# Side-chain changes in a minibinder against PgaA

The target was outer membrane protein PgaA from Escherichia coli, possibly a single domain of it.

Target sequence: MPTRSESERYAIADRALAQYAALEILWHDNPDRTAQYQRIQVDHLGALLTRDRYKDVISHYQRLKKTGQIIPPWGQYWVASAYLKDHQPKKAQSIMTELFYHKETIARIYPMKNLRISFTATWRVKIIRAR

Starting design, an 89-residue minibinder: SKIKELFIKLGEALKKGDLVEFMRTRKELVEELKKMKEKYGEEEFLERMLEIVLKTFDYIEENYDPADAFLMVVFVIPTAKEIVEEMEN

Modelled complex:
């Protein structure tokens, strides 16, 4: 049975999944919403992983790959994590290898200092809540 | 610190695509973080964790190619979060 903290996390993930389902229908094949459609497809991976739906993360990832959509590094992390938890470590390894193959392109998109700032802010919230 | 060394080793395993080393290192990291949380309690554990991770970022930025450094850092973040969440249960 999930803990109280896990129940809150699952509820947030379930709301996100319902919203993604609705937005996918609304924005599917809409040329004015292509960027939004692509973004929610990536966020969908995270919500499925949060809900412990590892096989669904993997299936969704495979569909995204067929479209040629670029999956950002946090999306690829989510997929690698799903493969590990689904007991497919070689597939997870392949994702990590592919991610590093494209590392220079990815690094141009995200400045290192933004990762540091975001982590620090997120972690200080955890510290404040522990008080 | 040993925890900083383990985070760097974790990043190196990712860079090599060495999943066996990654999982072994992650297990060691869980063990060391549990010791730190047990010793200091939750608030101080989180404070020390922040300091160690930021020092790890400093080391990685100073000692690795920028693109390698970026990916090593981007994976330390979710790994740290996942381990702390595991320890809450």
């Amino acid at each position: 049975m999930p803990t109280r903290s896990e129940s809150e996390r699952y509820a947030i993930a379930d709301r996100a999944l319902a919203q993604y389902a609705a937005l996918e229908i609304l924005w599917h094949d809409n040329p004015d919403r292509t960027a939004q459609y692509q973004r929610i497809q990536v966020d969908h991976l995270g919500a499925l992983l949060t809900r412990d739906r590892y096989k669904d993360v993997i299936s969704h990832y495979q569909r995204l790959k067929k479209t040629g959509q670029i999956i950002p590094p946090w999306g690829q992390y989510w997929v690698a994590s799903a493969y590990l938890k689904d007991h497919q470590p070689k597939k997870a390894q392949s994702i990590m290898t592919e991610l590093f193959y494209h590392k220079e392109t990815i690094a141009r998109i995200y400045p290192m200092k933004n990762l540091r700032i975001s982590f620090t802010a997120t972690w200080r919230v955890k510290i404040i809540r522990a008080r | 610190s040993k925890i900083k060394e383990l985070f760097i080793k974790l990043g190196e395993a990712l860079k090599k695509g060495d999943l066996v080393e990654f999982m072994r290192t992650r297990k060691e990291l869980v063990e060391e973080l549990k010791k730190m949380k047990e010793k200091y309690g939750e608030e101080e554990f989180l404070e020390r964790m922040l300091e160690i991770v930021l020092k790890t970022f400093d080391y990685i930025e100073e000692n690795y190619d920028p693109a390698d450094a970026f990916l090593m850092v981007v994976f330390v973040i979710p790994t740290a979060k996942e381990i702390v969440e595991e320890m809450e249960n």

The site was mostly helical. Binder helices 1 and 2 met the target around Leu84, Met96 and Phe100. Helix 3 ran along target Phe119, Trp123 and Ile127, with acidic side chains facing Arg116 and Arg131. Helix 4 reached target Pro73, Tyr77 and the stretch from Leu99 to Leu115.

All structures were computed, and each effect was judged from a predicted interface with no laboratory measurement. Each variant was built on and compared with the best design so far, called the working design.

## Leu19Ala

Leu19Ala was predicted to be unfavorable for binding. In helix 2, the leucine had rested against target Leu84, Pro89 and Met96. Alanine kept Met96 and met Ala92 and Gln93, but lost the other two. A lone methyl group probably covered too little of this hydrophobic patch, and leucine stayed.

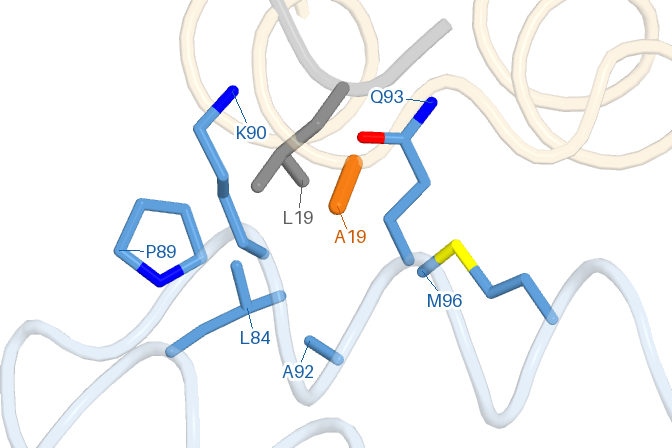
Leu19Ala near target Leu84, Pro89 and Met96, with the old side chain gray, the new one orange and target residues blue. In every panel, a dashed line is a polar contact in that particular model; a bond that most other predictions lack is treated as absent in the text.

## Pro78Ile

Pro78Ile, within the binding region, favored binding in the model. This helix 4 proline had touched only target Tyr77, whereas isoleucine also reached Trp74. A larger hydrocarbon suits these aromatic rings, and replacing proline restores a backbone NH that may steady the helix. Ile78 entered the working design.

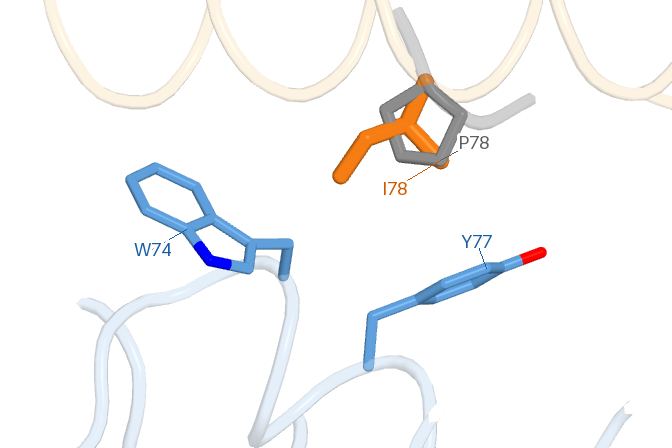
Pro78Ile beside target Trp74 and Tyr77.

## Ala69Val

Scoring Ala69Val suggested poorer binding to the target. Alanine in helix 4 had only grazed target Met112, and valine made firmer contact. However, binder Val74 lost target Trp74, and binder Phe75 traded target Pro73 for Met96. The added bulk may have shifted the helix, so alanine was retained.

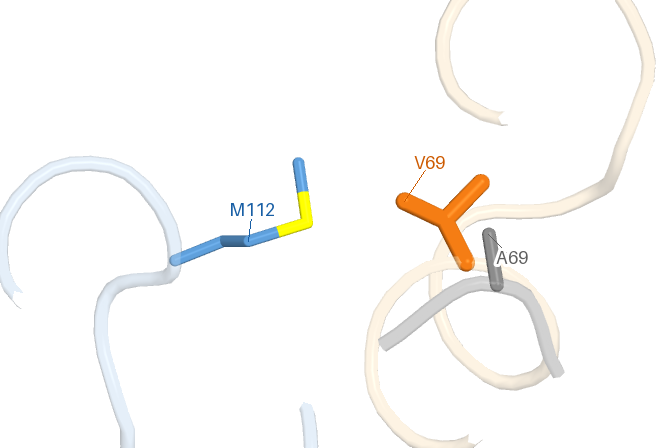
Ala69Val next to target Met112.

## Val74Met

Val74Met was computed to be favorable for binding. The helix 4 valine had contacted target Pro73, Trp74 and Leu115, and methionine kept the first two. Nearby, binder Leu71 gained target Ile106 and binder Phe75 gained Met96, though contacts were lost in helices 1 and 2. Flexible, unbranched methionine perhaps let helix 4 settle better. It was carried forward.

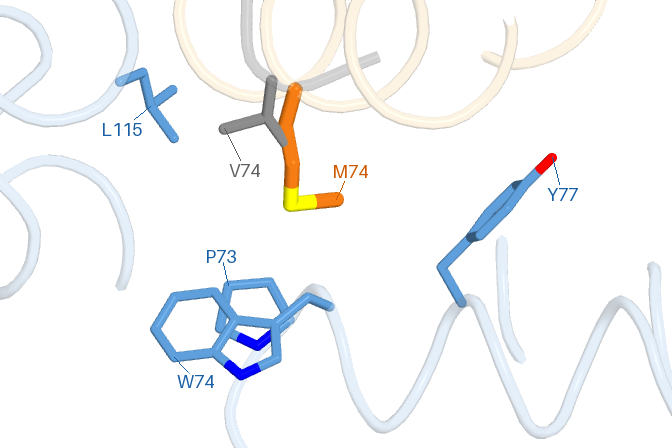
Val74Met among target Pro73, Trp74, Tyr77 and Leu115.

## Ala67Val

Ala67Val strongly disfavored binding in the prediction. Near the start of helix 4, alanine had lain against target Lys103 and Glu104. Valine added Ala107, but binder Phe70 and Leu71 both lost target Ile106. Branching at this close approach probably wedged the helix away, and the mutation was dropped.

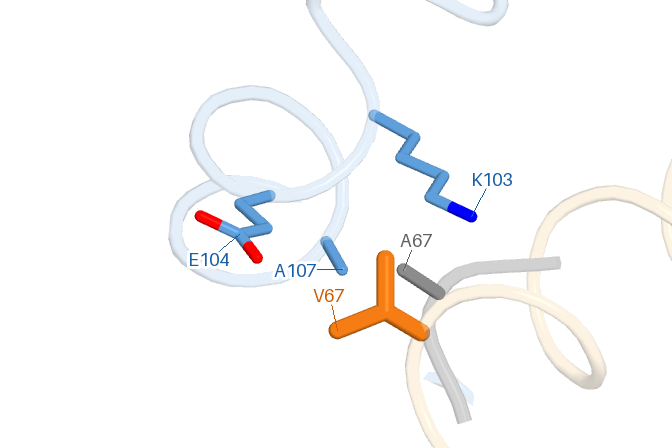
Ala67Val facing target Lys103, Glu104 and Ala107.

## Leu71Lys + Ile77Lys

Scoring Leu71Lys + Ile77Lys suggested much poorer binding. In helix 4, Leu71 had nestled among target Leu99, Phe100, Lys103 and Ile106, and Ile77 against Leu115 and Phe119. The variant could not be placed reliably, so its contacts were unknown. Burying charges on these largely nonpolar surfaces was probably costly, though neither lysine was tested alone. Both were rejected.

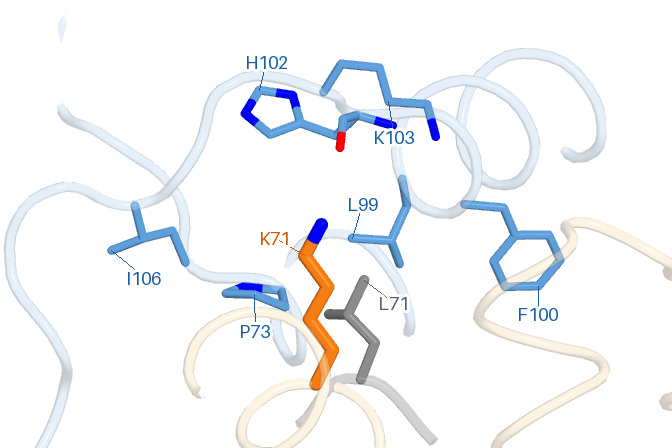
Leu71Lys near target Leu99, Phe100, Lys103 and Ile106.

## Leu54Glu + Phe70Asn

Leu54Glu + Phe70Asn was predicted to be favorable for binding. In helix 3, Leu54 had only brushed target Arg116 and Thr120, while glutamate formed a hydrogen bond to Thr120. In helix 4, Phe70 had contacted target Ile106, Tyr110, Met112 and Leu115. Asparagine instead touched Ala107 and hydrogen-bonded to the backbone of Tyr110.

Loops often leave backbone groups free, which may explain why a small amide could stand in for a ring. Both mutations joined the working design, with their separate contributions unknown.

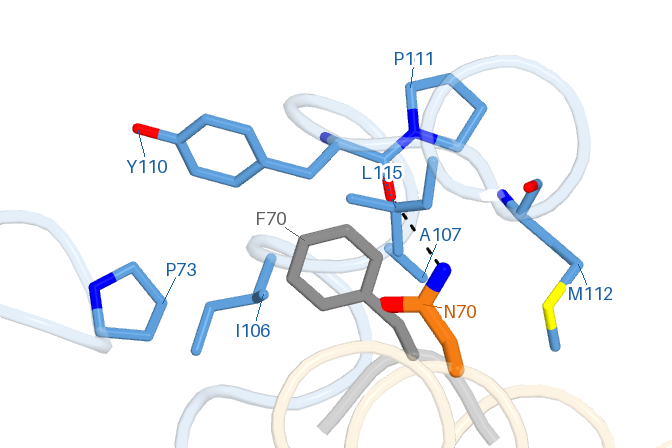
Phe70Asn near target Ile106, Ala107, Tyr110 and Met112.

## Leu46Ile + Val73Ser

Leu46Ile + Val73Ser disfavored binding in the model. In helix 3, isoleucine kept leucine's contacts with target Trp123, Lys126 and Ile127 but lost a backbone hydrogen bond with Trp123. In helix 4, serine still touched target Met112, although it offered less nonpolar surface than valine. Either change could have loosened the fit, and neither was kept.

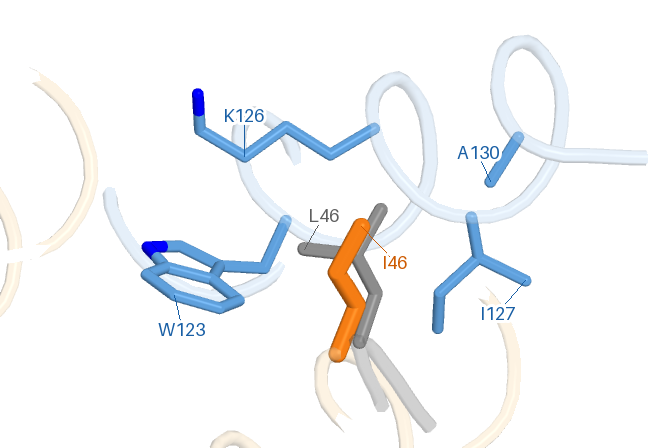
Leu46Ile against target Trp123, Lys126 and Ile127.

## Glu47Asp + Phe57Lys

Scoring Glu47Asp + Phe57Lys, both in helix 3, suggested far poorer binding. The shorter Asp47 kept target Ile127 but lost the salt bridge to Arg131. Phe57 had lain against target Arg116 and Phe119, whereas lysine lost Phe119 and brought positive charge close to Arg116. Binder Asp58 also lost its salt bridge to that arginine. Repulsion was a plausible cause, although it was not isolated, and the pair was discarded.

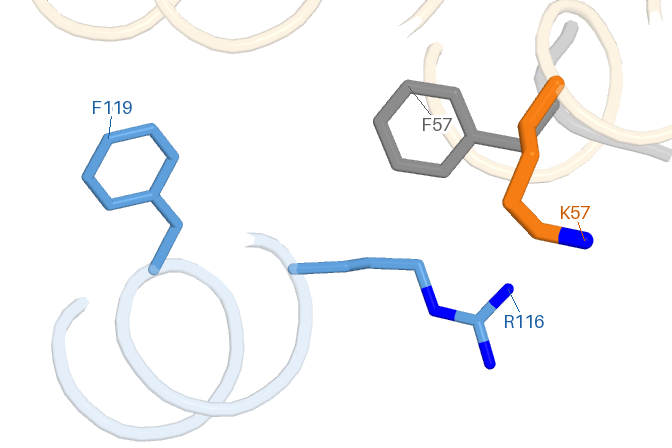
Phe57Lys beside target Arg116 and Phe119.

## Leu19Val

Leu19Val was computed to be about neutral for binding. By now, the leucine contacted target Tyr77, Ala80 and Leu84. Valine kept Leu84 and exchanged the others for Ala92, Gln93 and Met96. Unlike alanine, it apparently had enough bulk for this patch. The working design kept leucine.

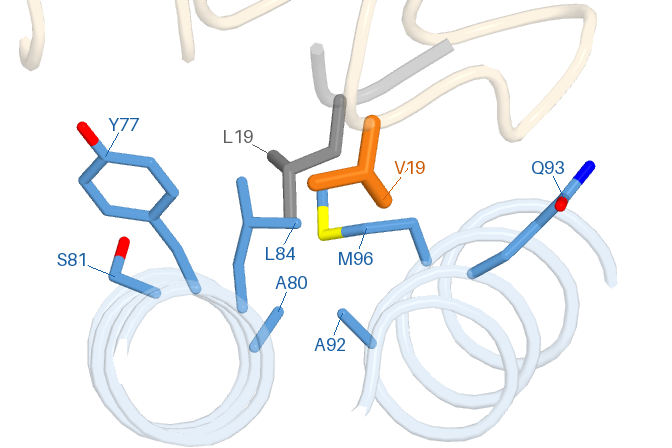
Leu19Val near target Leu84, Ala92, Gln93 and Met96.

## Ala80Tyr

Ala80Tyr had little influence on predicted binding. In helix 4, alanine had scarcely reached target Phe119 and Trp123, and tyrosine lay against both. Meanwhile, binder Met49 lost its contact with Trp123, and binder Leu46 lost its hydrogen bond there. The ring seemed to trade one set of interactions for another, and it was not adopted.

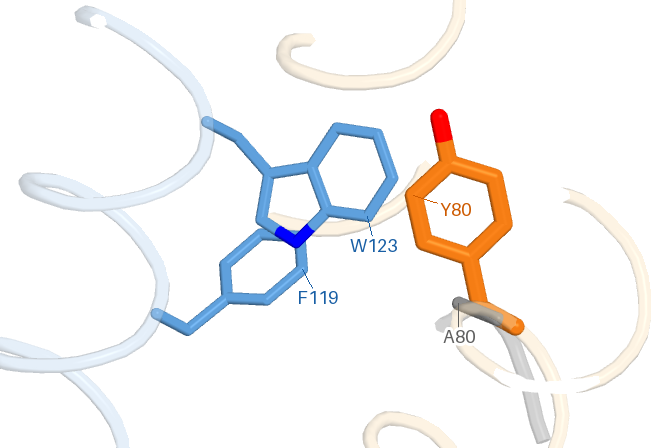
Ala80Tyr beside target Phe119 and Trp123.

## Lys15Arg + Glu43Asp

Scoring Lys15Arg + Glu43Asp suggested much poorer binding. Lys15 in helix 1 had rested on target Phe100, and Glu43 in helix 3 had formed a salt bridge with target Arg131. Both mutations preserved charge, yet the model found no trustworthy arrangement of the complex. The contacts could not explain the drop, and both original residues stayed.

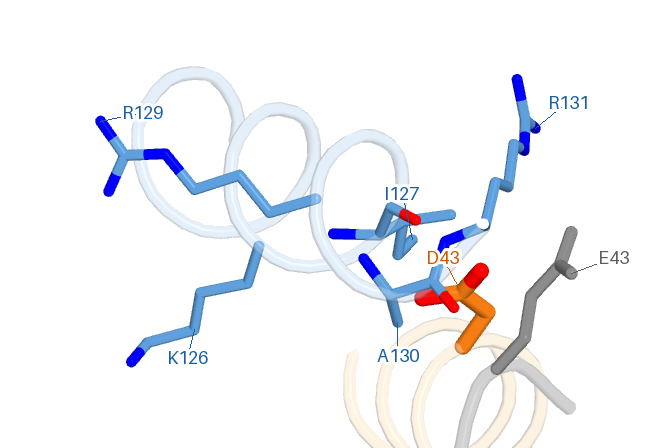
Glu43Asp near target Ile127, Ala130 and Arg131, with the variant overlaid on the working design's pose.

## Gly11Val + Glu54Gly

Gly11Val + Glu54Gly was predicted to be favorable for binding. Position 11 in helix 1 made no consistent target contact with either residue. Gly54 gave up the hydrogen bond to target Thr120 and only grazed Arg116, so that bond appeared dispensable.

Elsewhere, binder Phe22 gained target Leu84, and binder Phe75 traded target Pro73 for Phe100. Valine may have adjusted the binder's internal packing, but the contacts gave no clear cause. Both mutations were carried forward.

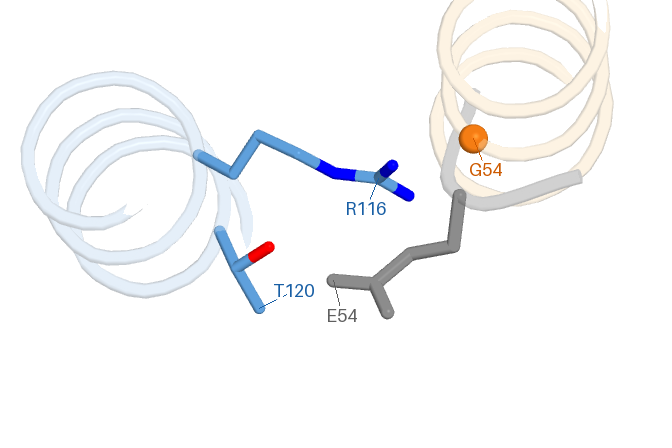
Glu54Gly near target Arg116 and Thr120.

## Glu43Lys

Glu43Lys had a roughly neutral influence on modelled binding. Lysine lay along target Ile127, Ala130 and Arg131, while the salt bridges from binder positions 43 and 47 to Arg131 both disappeared. These bridges at the edge of the site probably contributed little, so their loss alone was unlikely to explain the large drops in the Asp43 and Asp47 variants. Glutamate remained.

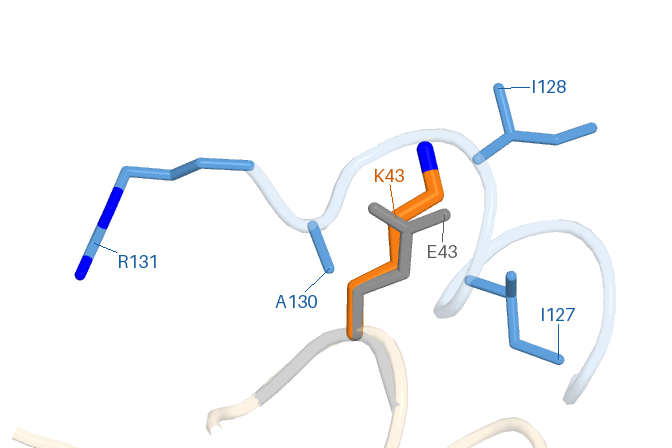
Glu43Lys alongside target Ile127, Ala130 and Arg131.

## Glu82Asp

Scoring Glu82Asp suggested better binding to the target. In the working design, this helix 4 glutamate only skimmed target Leu49, Tyr77 and Trp78. Aspartate formed a hydrogen bond to Trp78, perhaps because its shorter side chain held the carboxylate nearer the indole NH. Asp82 was adopted.

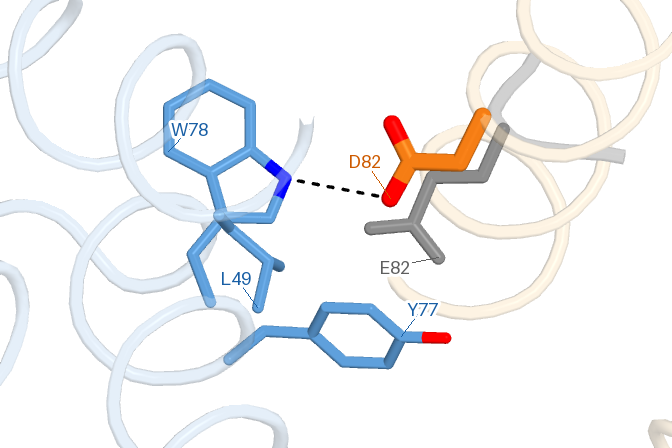
Glu82Asp near target Leu49, Tyr77 and Trp78.

## Ile78Gln + Asp82Glu

Ile78Gln + Asp82Glu was predicted to be unfavorable for binding. Glutamine kept isoleucine's contact with target Trp74 but lost Tyr77. Glutamate retained the hydrogen bond to target Trp78, so that bond alone did not secure the advantage. A polar group probably suited the aromatic patch less well, but the return to glutamate could also have contributed. Neither was kept.

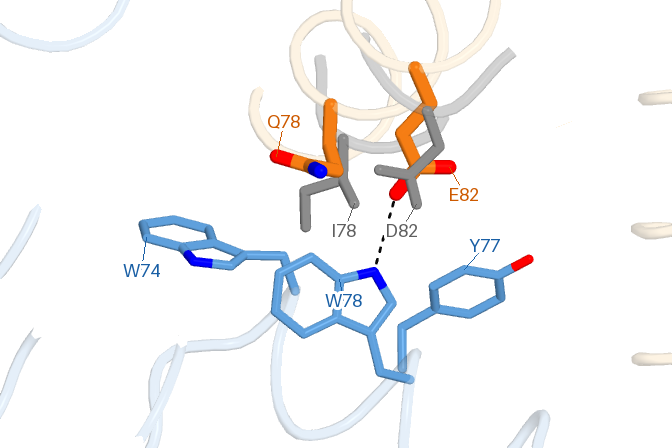
Ile78Gln + Asp82Glu facing target Trp74, Tyr77 and Trp78.

## What this target wants from a binder

The best design carried Gly11Val + Glu54Gly + Phe70Asn + Val74Met + Pro78Ile + Glu82Asp. Its interface was modelled with confidence, and its predicted binding was far better than that of the starting design.

Final design: SKIKELFIKLVEALKKGDLVEFMRTRKELVEELKKMKEKYGEEEFLERMLEIVGKTFDYIEENYDPADANLMVMFVIITAKDIVEEMEN

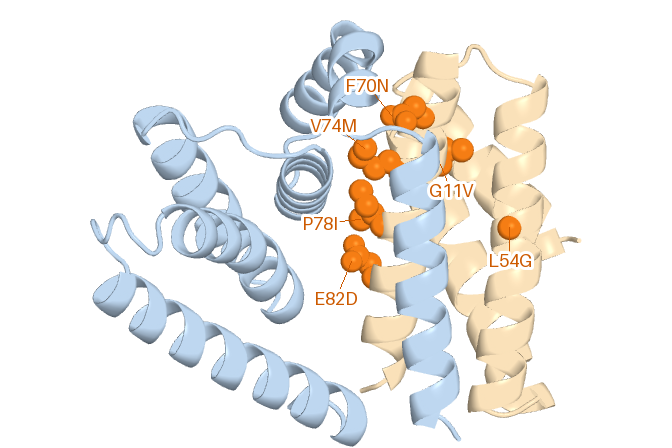
The final complex, with the target pale blue, the binder pale orange and side chains that differ from the start as orange spheres.

The predictions favored a hydrophobic face on helix 4. Binder Leu71 and Phe75 covered the region around target Phe100, while Met74, Ile77 and Ile78 covered target Pro73, Trp74, Tyr77, Leu115 and Phe119. On helix 3, binder Leu46, Leu50 and Phe57 followed the target helix from Ile127 to Arg116. Position 19 did best with leucine or valine against target Leu84.

The favored polar contacts included binder Asp82 with target Trp78 and, within a paired change, binder Asn70 with the target's Tyr110 backbone. Binder Asp58 and Glu61 paired with target Arg116, whereas charge pairing with Arg131 seemed optional.

The predictions argued against valine in place of alanine at binder positions 67 and 69, and against shrinking position 19 to alanine. From paired changes only, they also cautioned against lysine at 57, 71 or 77, glutamine at 78, and the combinations Leu46Ile + Val73Ser and Lys15Arg + Glu43Asp.